Designing a minibinder against ribosomal protein uL5

How can a small helical protein cover hydrophobic side chains that lie among charged ones? This site on large ribosomal subunit protein uL5, from the Patescibacteria group, mixes leucine, isoleucine and valine with arginine and acidic residues across helices and loops. Every structure and binding outcome here is computed rather than measured.

Target sequence: MISMKEKYNNEVVPKMTKEFGYKSPMAVPRVLKVVVNSGTGKNRDKKDAIEIVIKHLALITGQKTSPRPTKKAIASFKTREGMVIGYMATLRGQRMYDFLDRMVNLAIPRMRDFRGIPLRSIDQGGNLSLGMREHIVFPEMIGEDVRSIFGFEVTVVTSAKSKKEAAELFRLLGFPLQR

Starting binder: DVRARLQEFFRIVLDYQLELVDLYRAGDLTPRAKRRATRRARRRIERFIRRLERSPNAARYRDLIEFGRLVADRIANPKKRVNHWQWTRRIMRQ

Co-folded model of the target and the binder:
């Protein structure tokens, strides 16, 4: 069983070159980074829930998360400028591919009511957004203290210049796109 | 298929994790209730492991069997450490 990185180099690059007529392997769309983000604004006064988000996102991604402050006070009247409203991580390189392998092959199949990633989740710039409703579907959560469940958003940023190219990239990488 | 068996294993573990969450949310996660849930999960994991060991394909499941035993120990002893990603990656490359 080959990794997503190996699949990209051995299968995706040749197949997409043939399908789209790229001049070189370097022109073939690739995944550039993955951004993981969980909002904690509604839980900002719940110290234990925030600690769980920080700890468990770090386990899932394999790296420390960064606090995400608000840039402006928002009309909700409870949010002030500079207040931390979430935590995020940006994954690149091998850690990025390892995360995507776990997400696609282990976490997504364990999500309740998952029916495929709709094509509308890919934007015109070729980036995919996917919500993970329950973080505990990741294998890193086995044996951890599960006092709360949180969700997070995964954004897969690519070098694709069109939605069509991005969709084919994700399909060949093994992402479970809707028909 | 090794992947299908790995997903079956993770379903057992997810059911256990969801049981603990449900108990916690209801205010019923006592040490006794946690021990009961953990014993049930460990028995399910052991049955799963025995089924793999008795399979004609038992040699293909060697890493999954060892991982399953480590996880069963981990859920009963929170101080034990298991590198879940390293084991999962190794199993999935088979």
């Amino acid at each position: 069983m080959i990794s997503m990185k190996e699949k990209y180099n051995n299968e995706v690059v040749p197949k997409m070159t043939k399908e789209f007529g790229y001049k070189s392997p370097m022109a073939v769309p690739r995944v550039l980074k993955v951004v993981v983000n969980s909002g904690t604004g509604k839980n900002r006064d719940k110290k234990d829930a925030i600690e769980i988000v920080i700890k468990h996102l770090a386990l899932i991604t394999g790296q420390k998360t960064s606090p995400r402050p608000t840039k402006k006070a928002i009309a909700s009247f409870k949010t002030r400028e500079g207040m931390v409203i979430g935590y995020m991580a940006t994954l690149r390189g091998q850690r990025m591919y390892d995360f995507l392998d776990r997400m696609v092959n282990l976490a997504i199949p364990r999500m309740r009511d998952f029916r495929g990633i709709p094509l509308r989740s890919i934007d015109q710039g070729g980036n995919l957004s996917l919500g993970m409703r329950e973080h505990i579907v990741f294998p890193e959560m086995i044996g951890e203290d599960v006092r709360s469940i949180f969700g997070f958003e995964v954004t897969v940023v690519t070098s694709a210049k069109s939605k069509k190219e991005a969709a084919e990239l994700f399909r060949l990488l093994g992402f479970p796109l809707q028909r | 298929d090794v992947r299908a068996r790995l997903q079956e294993f993770f379903r057992i573990v997810l059911d256990y994790q969801l049981e603990l969450v449900d108990l916690y949310r209801a205010g019923d996660l006592t040490p006794r209730a946690k021990r009961r849930a953990t014993r049930r999960a460990r028995r399910r994991i052991e049955r799963f492991i025995r089924r793999l060991e008795r399979s004609p394909n038992a040699a293909r499941y060697r890493d999954l069997i060892e991982f399953g035993r480590l996880v069963a120990d981990r859920i009963a002893n929170p101080k034990k450490r298991v590198n879940h990603w390293q084991w999962t990656r190794r199993i999935m490359r088979q």

Each variant mutates the incumbent, the best binder so far, and is compared with it. Mutations are carried forward only when they bring a predicted gain.

Problem. What does V13→I + Q17→R + R93→G do to the starting binder?

Solution. Computed binding goes down. Originally, V13 in helix 1 rests on target I142, Q17 hydrogen-bonds to the target's M141 backbone, and R93 in helix 4 grazes target M1. The variant cannot be placed reliably, and no single mutation can be blamed.

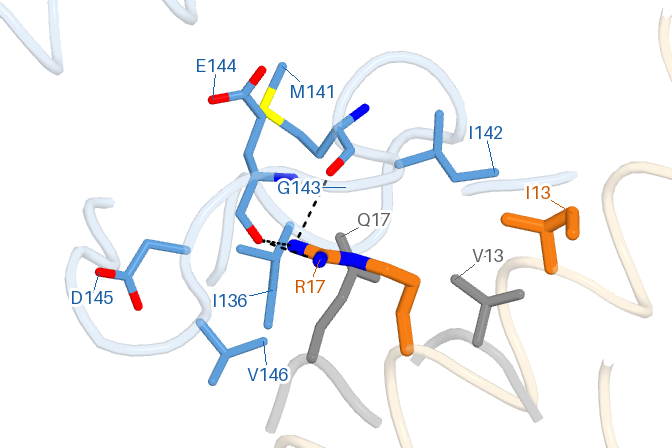
Q17→R and V13→I near target M141 and I142, with old side chains gray, new ones orange and target residues blue. In every panel, a dashed line is a polar contact in that particular model; some don't hold up in repeat predictions, and the text doesn't count them.

Problem. How does F10→L + W85→R fare?

Solution. The predicted gain is large, and this variant becomes the incumbent. In helix 1, F10 touches target L106, R110, P139 and I142, whereas L10 concentrates on R110, adding a backbone hydrogen bond. In helix 4, W85 lies against target D98 and R102. R85 stays beside R102 despite their like charges, forms a salt bridge with target E140 and hydrogen-bonds to the target's L59 backbone. Elsewhere, binder R93 pairs with target D101, while binder R74 loses its bridge to target E144. Arginine may suit these polar surroundings better, but the mutations are not tested separately.

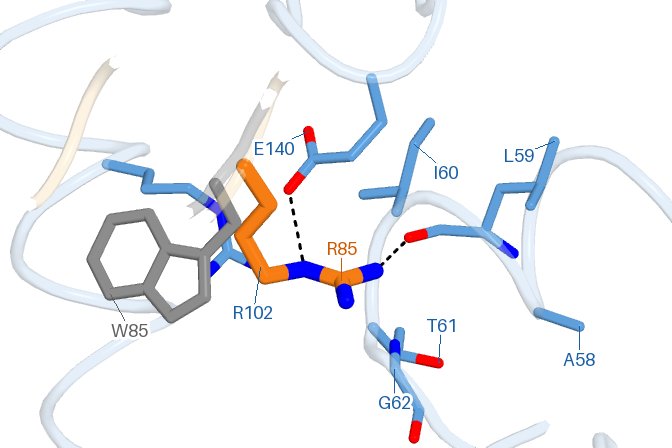
W85→R beside target L59, R102 and E140.

Problem. What follows from Y24→L in helix 1?

Solution. The modelled interaction gets weaker. Leucine still meets target R147, as tyrosine does, but it lacks an aromatic face to lay against the positive guanidinium group, a plausible reason for the loss.

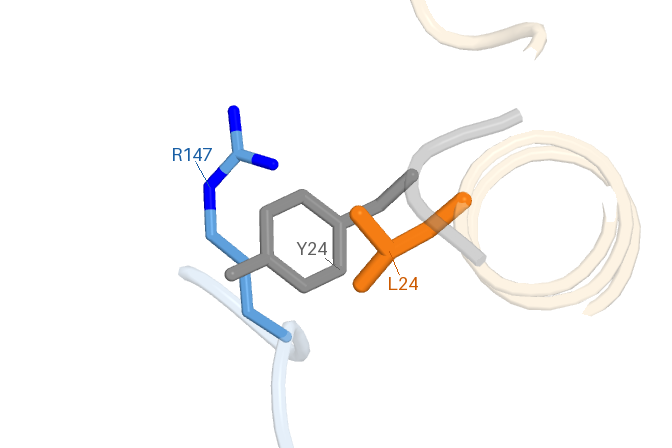
Y24→L beside target R147.

Problem. How does L10→S + Q17→L + R74→N compare with the incumbent?

Solution. Predicted affinity decreases sharply, and no dependable bound arrangement emerges. In the incumbent, L10 sits against target R110, while Q17 and helix 3's R74 hydrogen-bond to the target backbone at M141 and G143. Serine offers less packing surface, leucine's side chain cannot hydrogen-bond, and asparagine has a shorter reach. Any of these could contribute.

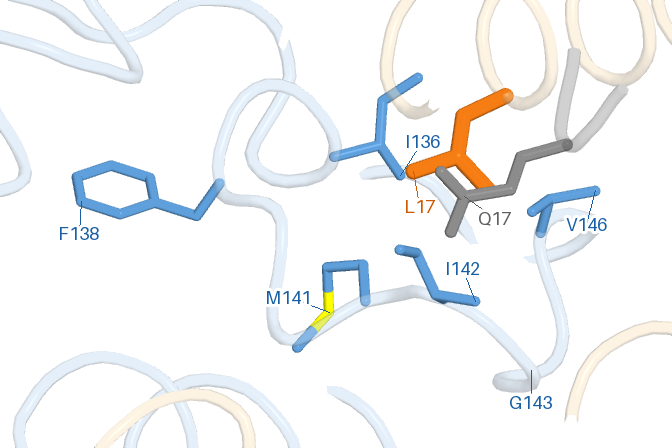
Q17→L near target I136, M141 and I142.

Problem. What is the effect of Y24→Q?

Solution. It is predicted to impair binding. Glutamine keeps the contact with target R147, while a hydrogen bond to the target's I142 backbone passes from binder H84 to Q17. Glutamine and leucine both fall short, suggesting that a ring near R147 matters.

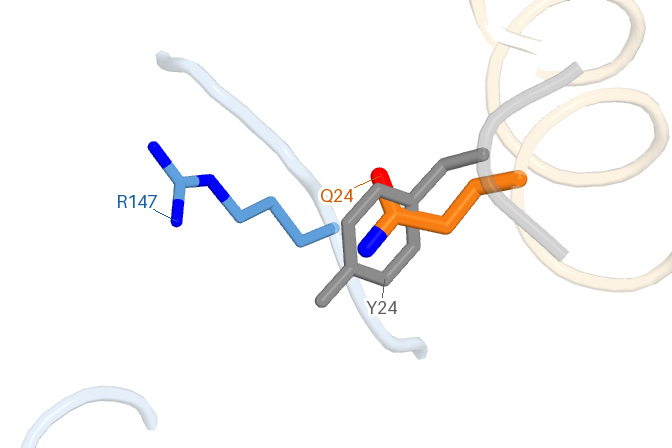
Y24→Q beside target R147.

Problem. What happens with L18→Y in helix 1?

Solution. Computed binding stays about the same, so L18 remains. Tyrosine preserves leucine's contact with target I136, reaches target R112 and hydrogen-bonds to target E134, while binder Q17 loses touch with I136. The new polar interactions may only repay the cost of displacing water.

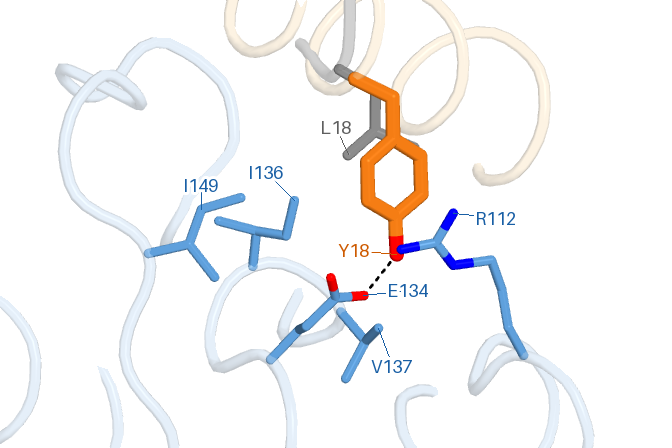
L18→Y among target R112, E134 and I136.

Problem. What comes of Q17→W + Y24→D + R85→F?

Solution. The predicted loss is large, and the complex is too uncertain for new contacts to be read. The mutations remove the amide that bonds to the target's M141 backbone, the ring against target R147 and the charge paired with target E140. Each is a plausible cost, but their effects cannot be separated.

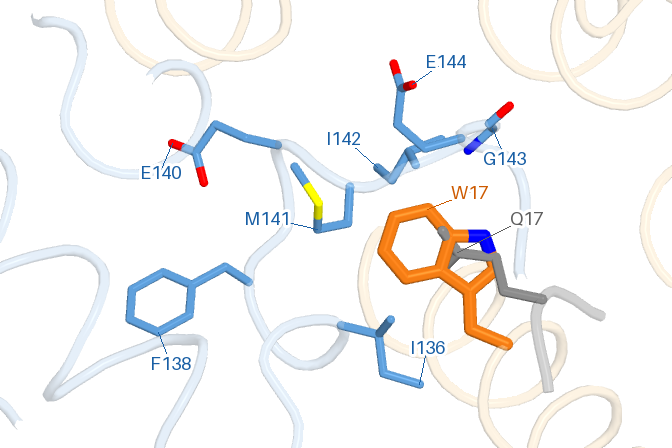
Q17→W near target I136, M141 and I142.

Problem. How does F67→Y in helix 3 fare?

Solution. Predicted affinity increases, and Y67 is carried forward. Phenylalanine only brushes target I142, and tyrosine makes similarly light contact with target P139 and I142. Elsewhere, binder L10 gains target L106, binder Q17 gains I142, and binder R74 recovers its salt bridge with target E144, although R85 loses its bridge to target E140. The benefit may be indirect, since tyrosine's own contacts do not explain it.

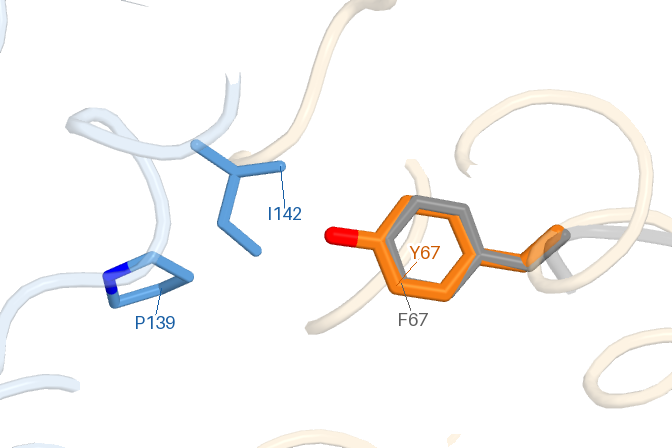
F67→Y near target P139 and I142.

Problem. What does R3→L + Y24→A + L29→F do?

Solution. The modelled interaction gets stronger, making this the incumbent. In helix 1, L3 retains arginine's contact with target M1 and adds target N105. A24 still touches target R147, and F29 now reaches that arginine from a loop where leucine has no lasting contact. The new ring may stand in for the lost tyrosine, though no one mutation can take the credit.

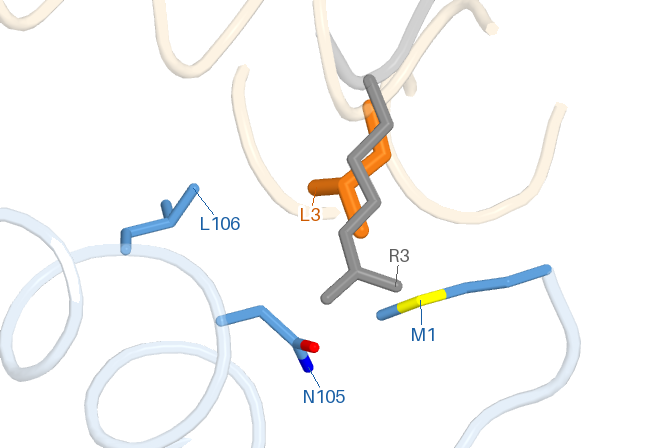
R3→L near target M1, N105 and L106.

Problem. What follows from R11→Q in helix 1?

Solution. Predicted affinity is essentially unchanged. Arginine skims target P109 and R110, and glutamine skims only R110. The position seems too peripheral for its charge to matter much.

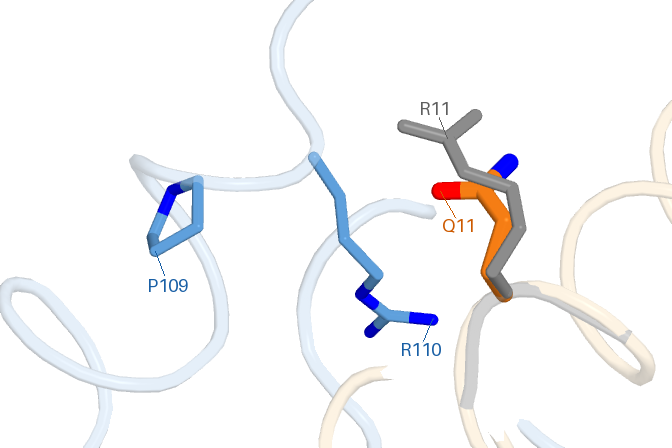
R11→Q near target P109 and R110.

Problem. How does L10→E + M92→I + Q94→W compare?

Solution. Computed binding goes down steeply. E10 forms a salt bridge with target R110 but gives up leucine's contact with target L106. In helix 4, M92 lies across target D101, N105 and L106 and shares a backbone hydrogen bond with target M1, whereas I92 merely rests on M1. At the binder's end, Q94 hardly reaches M1, while W94 spreads over target M1, D101, R102, N105 and L106. Partly burying a carboxylate or losing methionine's flexible fit may outweigh these additions.

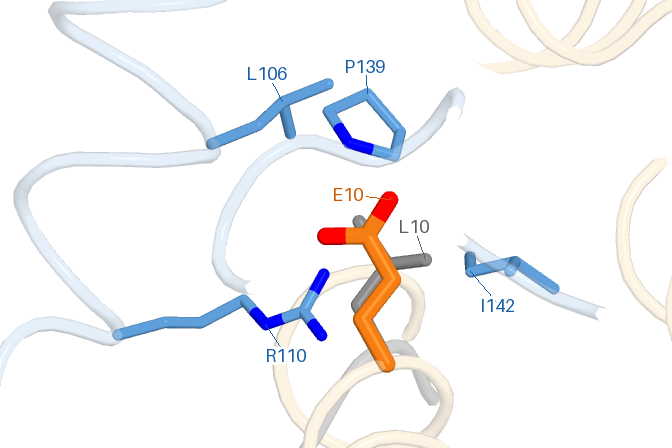
L10→E among target L106, R110, P139 and I142.

Problem. What is the effect of L6→V in helix 1?

Solution. The modelled interaction holds about level. Leucine sits against target L106, which the shorter valine scarcely reaches, so this particular contact appears to contribute little.

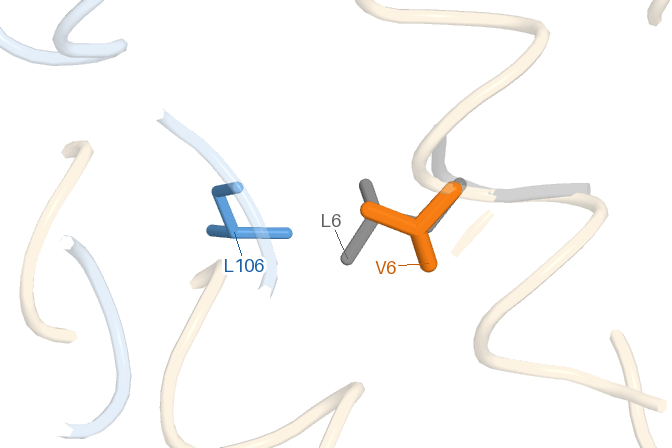
L6→V beside target L106.

Problem. What happens with L3→Q + R11→Q + T88→Y?

Solution. The result is a predicted loss. Q3 keeps target M1 but loses target N105, and position 11 remains marginal. In helix 4, T88 nestles against target L106 and P139, whereas Y88 meets target R102 and L106 and hydrogen-bonds to N105. Binder Q17 loses its packing, and binder H84 its hydrogen bond, with target I142. Since R11→Q alone is neutral, the polar residue at 3 or the bulk at 88 is the likelier cause.

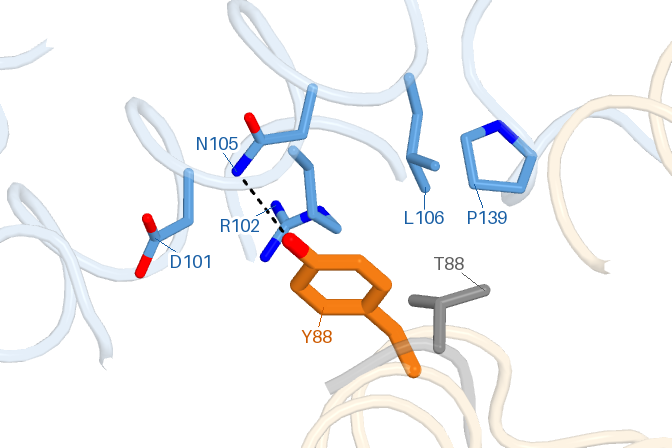
T88→Y among target R102, N105, L106 and P139.

Problem. How does F29→Y fare?

Solution. Computed binding hardly moves. Both rings reach from the binder's loop to target R147, and the hydroxyl adds no contact, consistent with the ring doing the work.

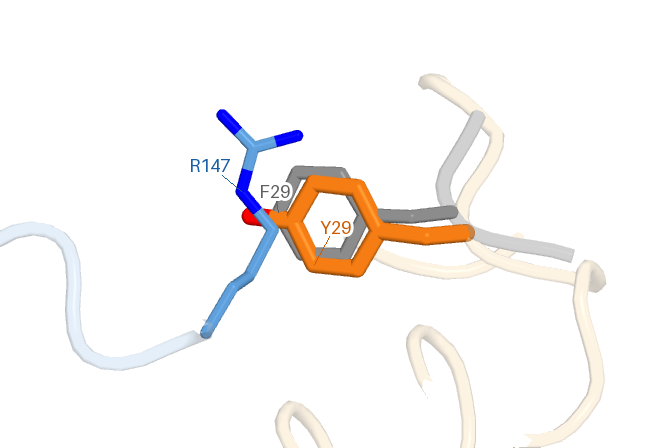
F29→Y beside target R147.

Problem. What does A24→Y + I75→L + N83→S do?

Solution. Predicted affinity stays about the same. Y24 touches target R147 as alanine does, but binder F29 loses that contact, suggesting that the rings are alternatives. In helix 3, I75 grazes target I142 and L75 has no persistent partner, nor does either residue at loop position 83. Binder R74 also loses its bridge to target E144.

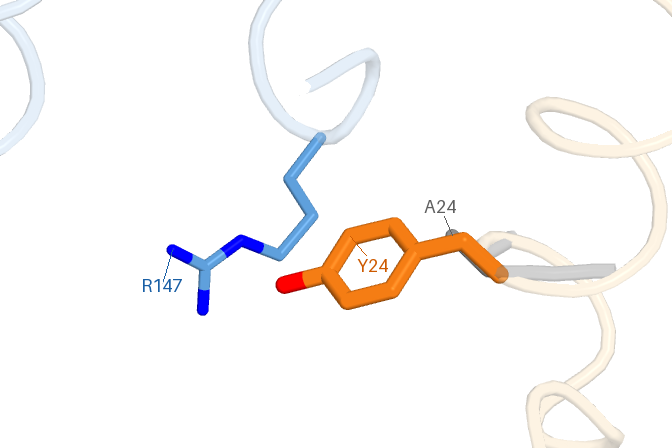
A24→Y beside target R147.

The best design overall carries R3→L + F10→L + Y24→A + L29→F + F67→Y + W85→R. Its interface is modelled with confidence, and its predicted binding is far stronger than the starting binder's.

Final binder: DVLARLQEFLRIVLDYQLELVDLARAGDFTPRAKRRATRRARRRIERFIRRLERSPNAARYRDLIEYGRLVADRIANPKKRVNHRQWTRRIMRQ

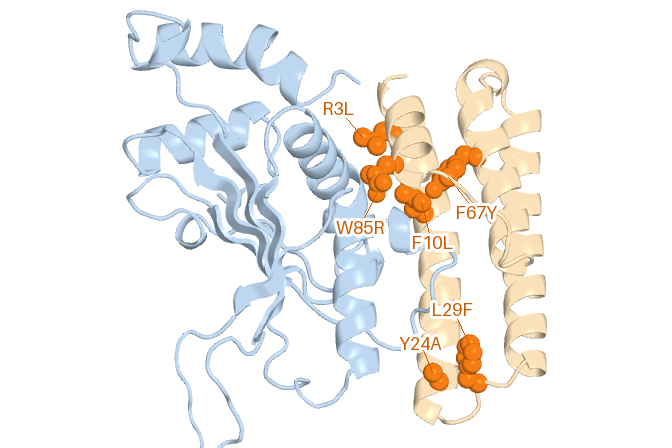
The final complex, with the target pale blue, the binder pale orange and side chains that differ from the start as orange spheres.

The predictions favor an aliphatic face on binder helix 1: leucines at 3 and 10 against target M1, N105, L106 and R110, followed by V13, L14, L18 and V21 over target I136, I142, V146 and I149. They favor hydrogen-bonding side chains at binder Q17, R74 and H84 for the target backbone from M141 to G143, and one aromatic ring, at 24 or 29, for target R147. Tyrosine is preferred to phenylalanine at 67. On helix 4, the favored set is arginine at 85 near target L59 and E140, compact threonine at 88 and flexible methionine at 92.

The predictions disfavor leaving target R147 without a ring. They also argue against polar residues at 3 and 10, replacing Q17, bulk at 88 and branching at 92, though these warnings rest on combined mutations. An added salt bridge or hydrogen bond does not by itself ensure a predicted gain.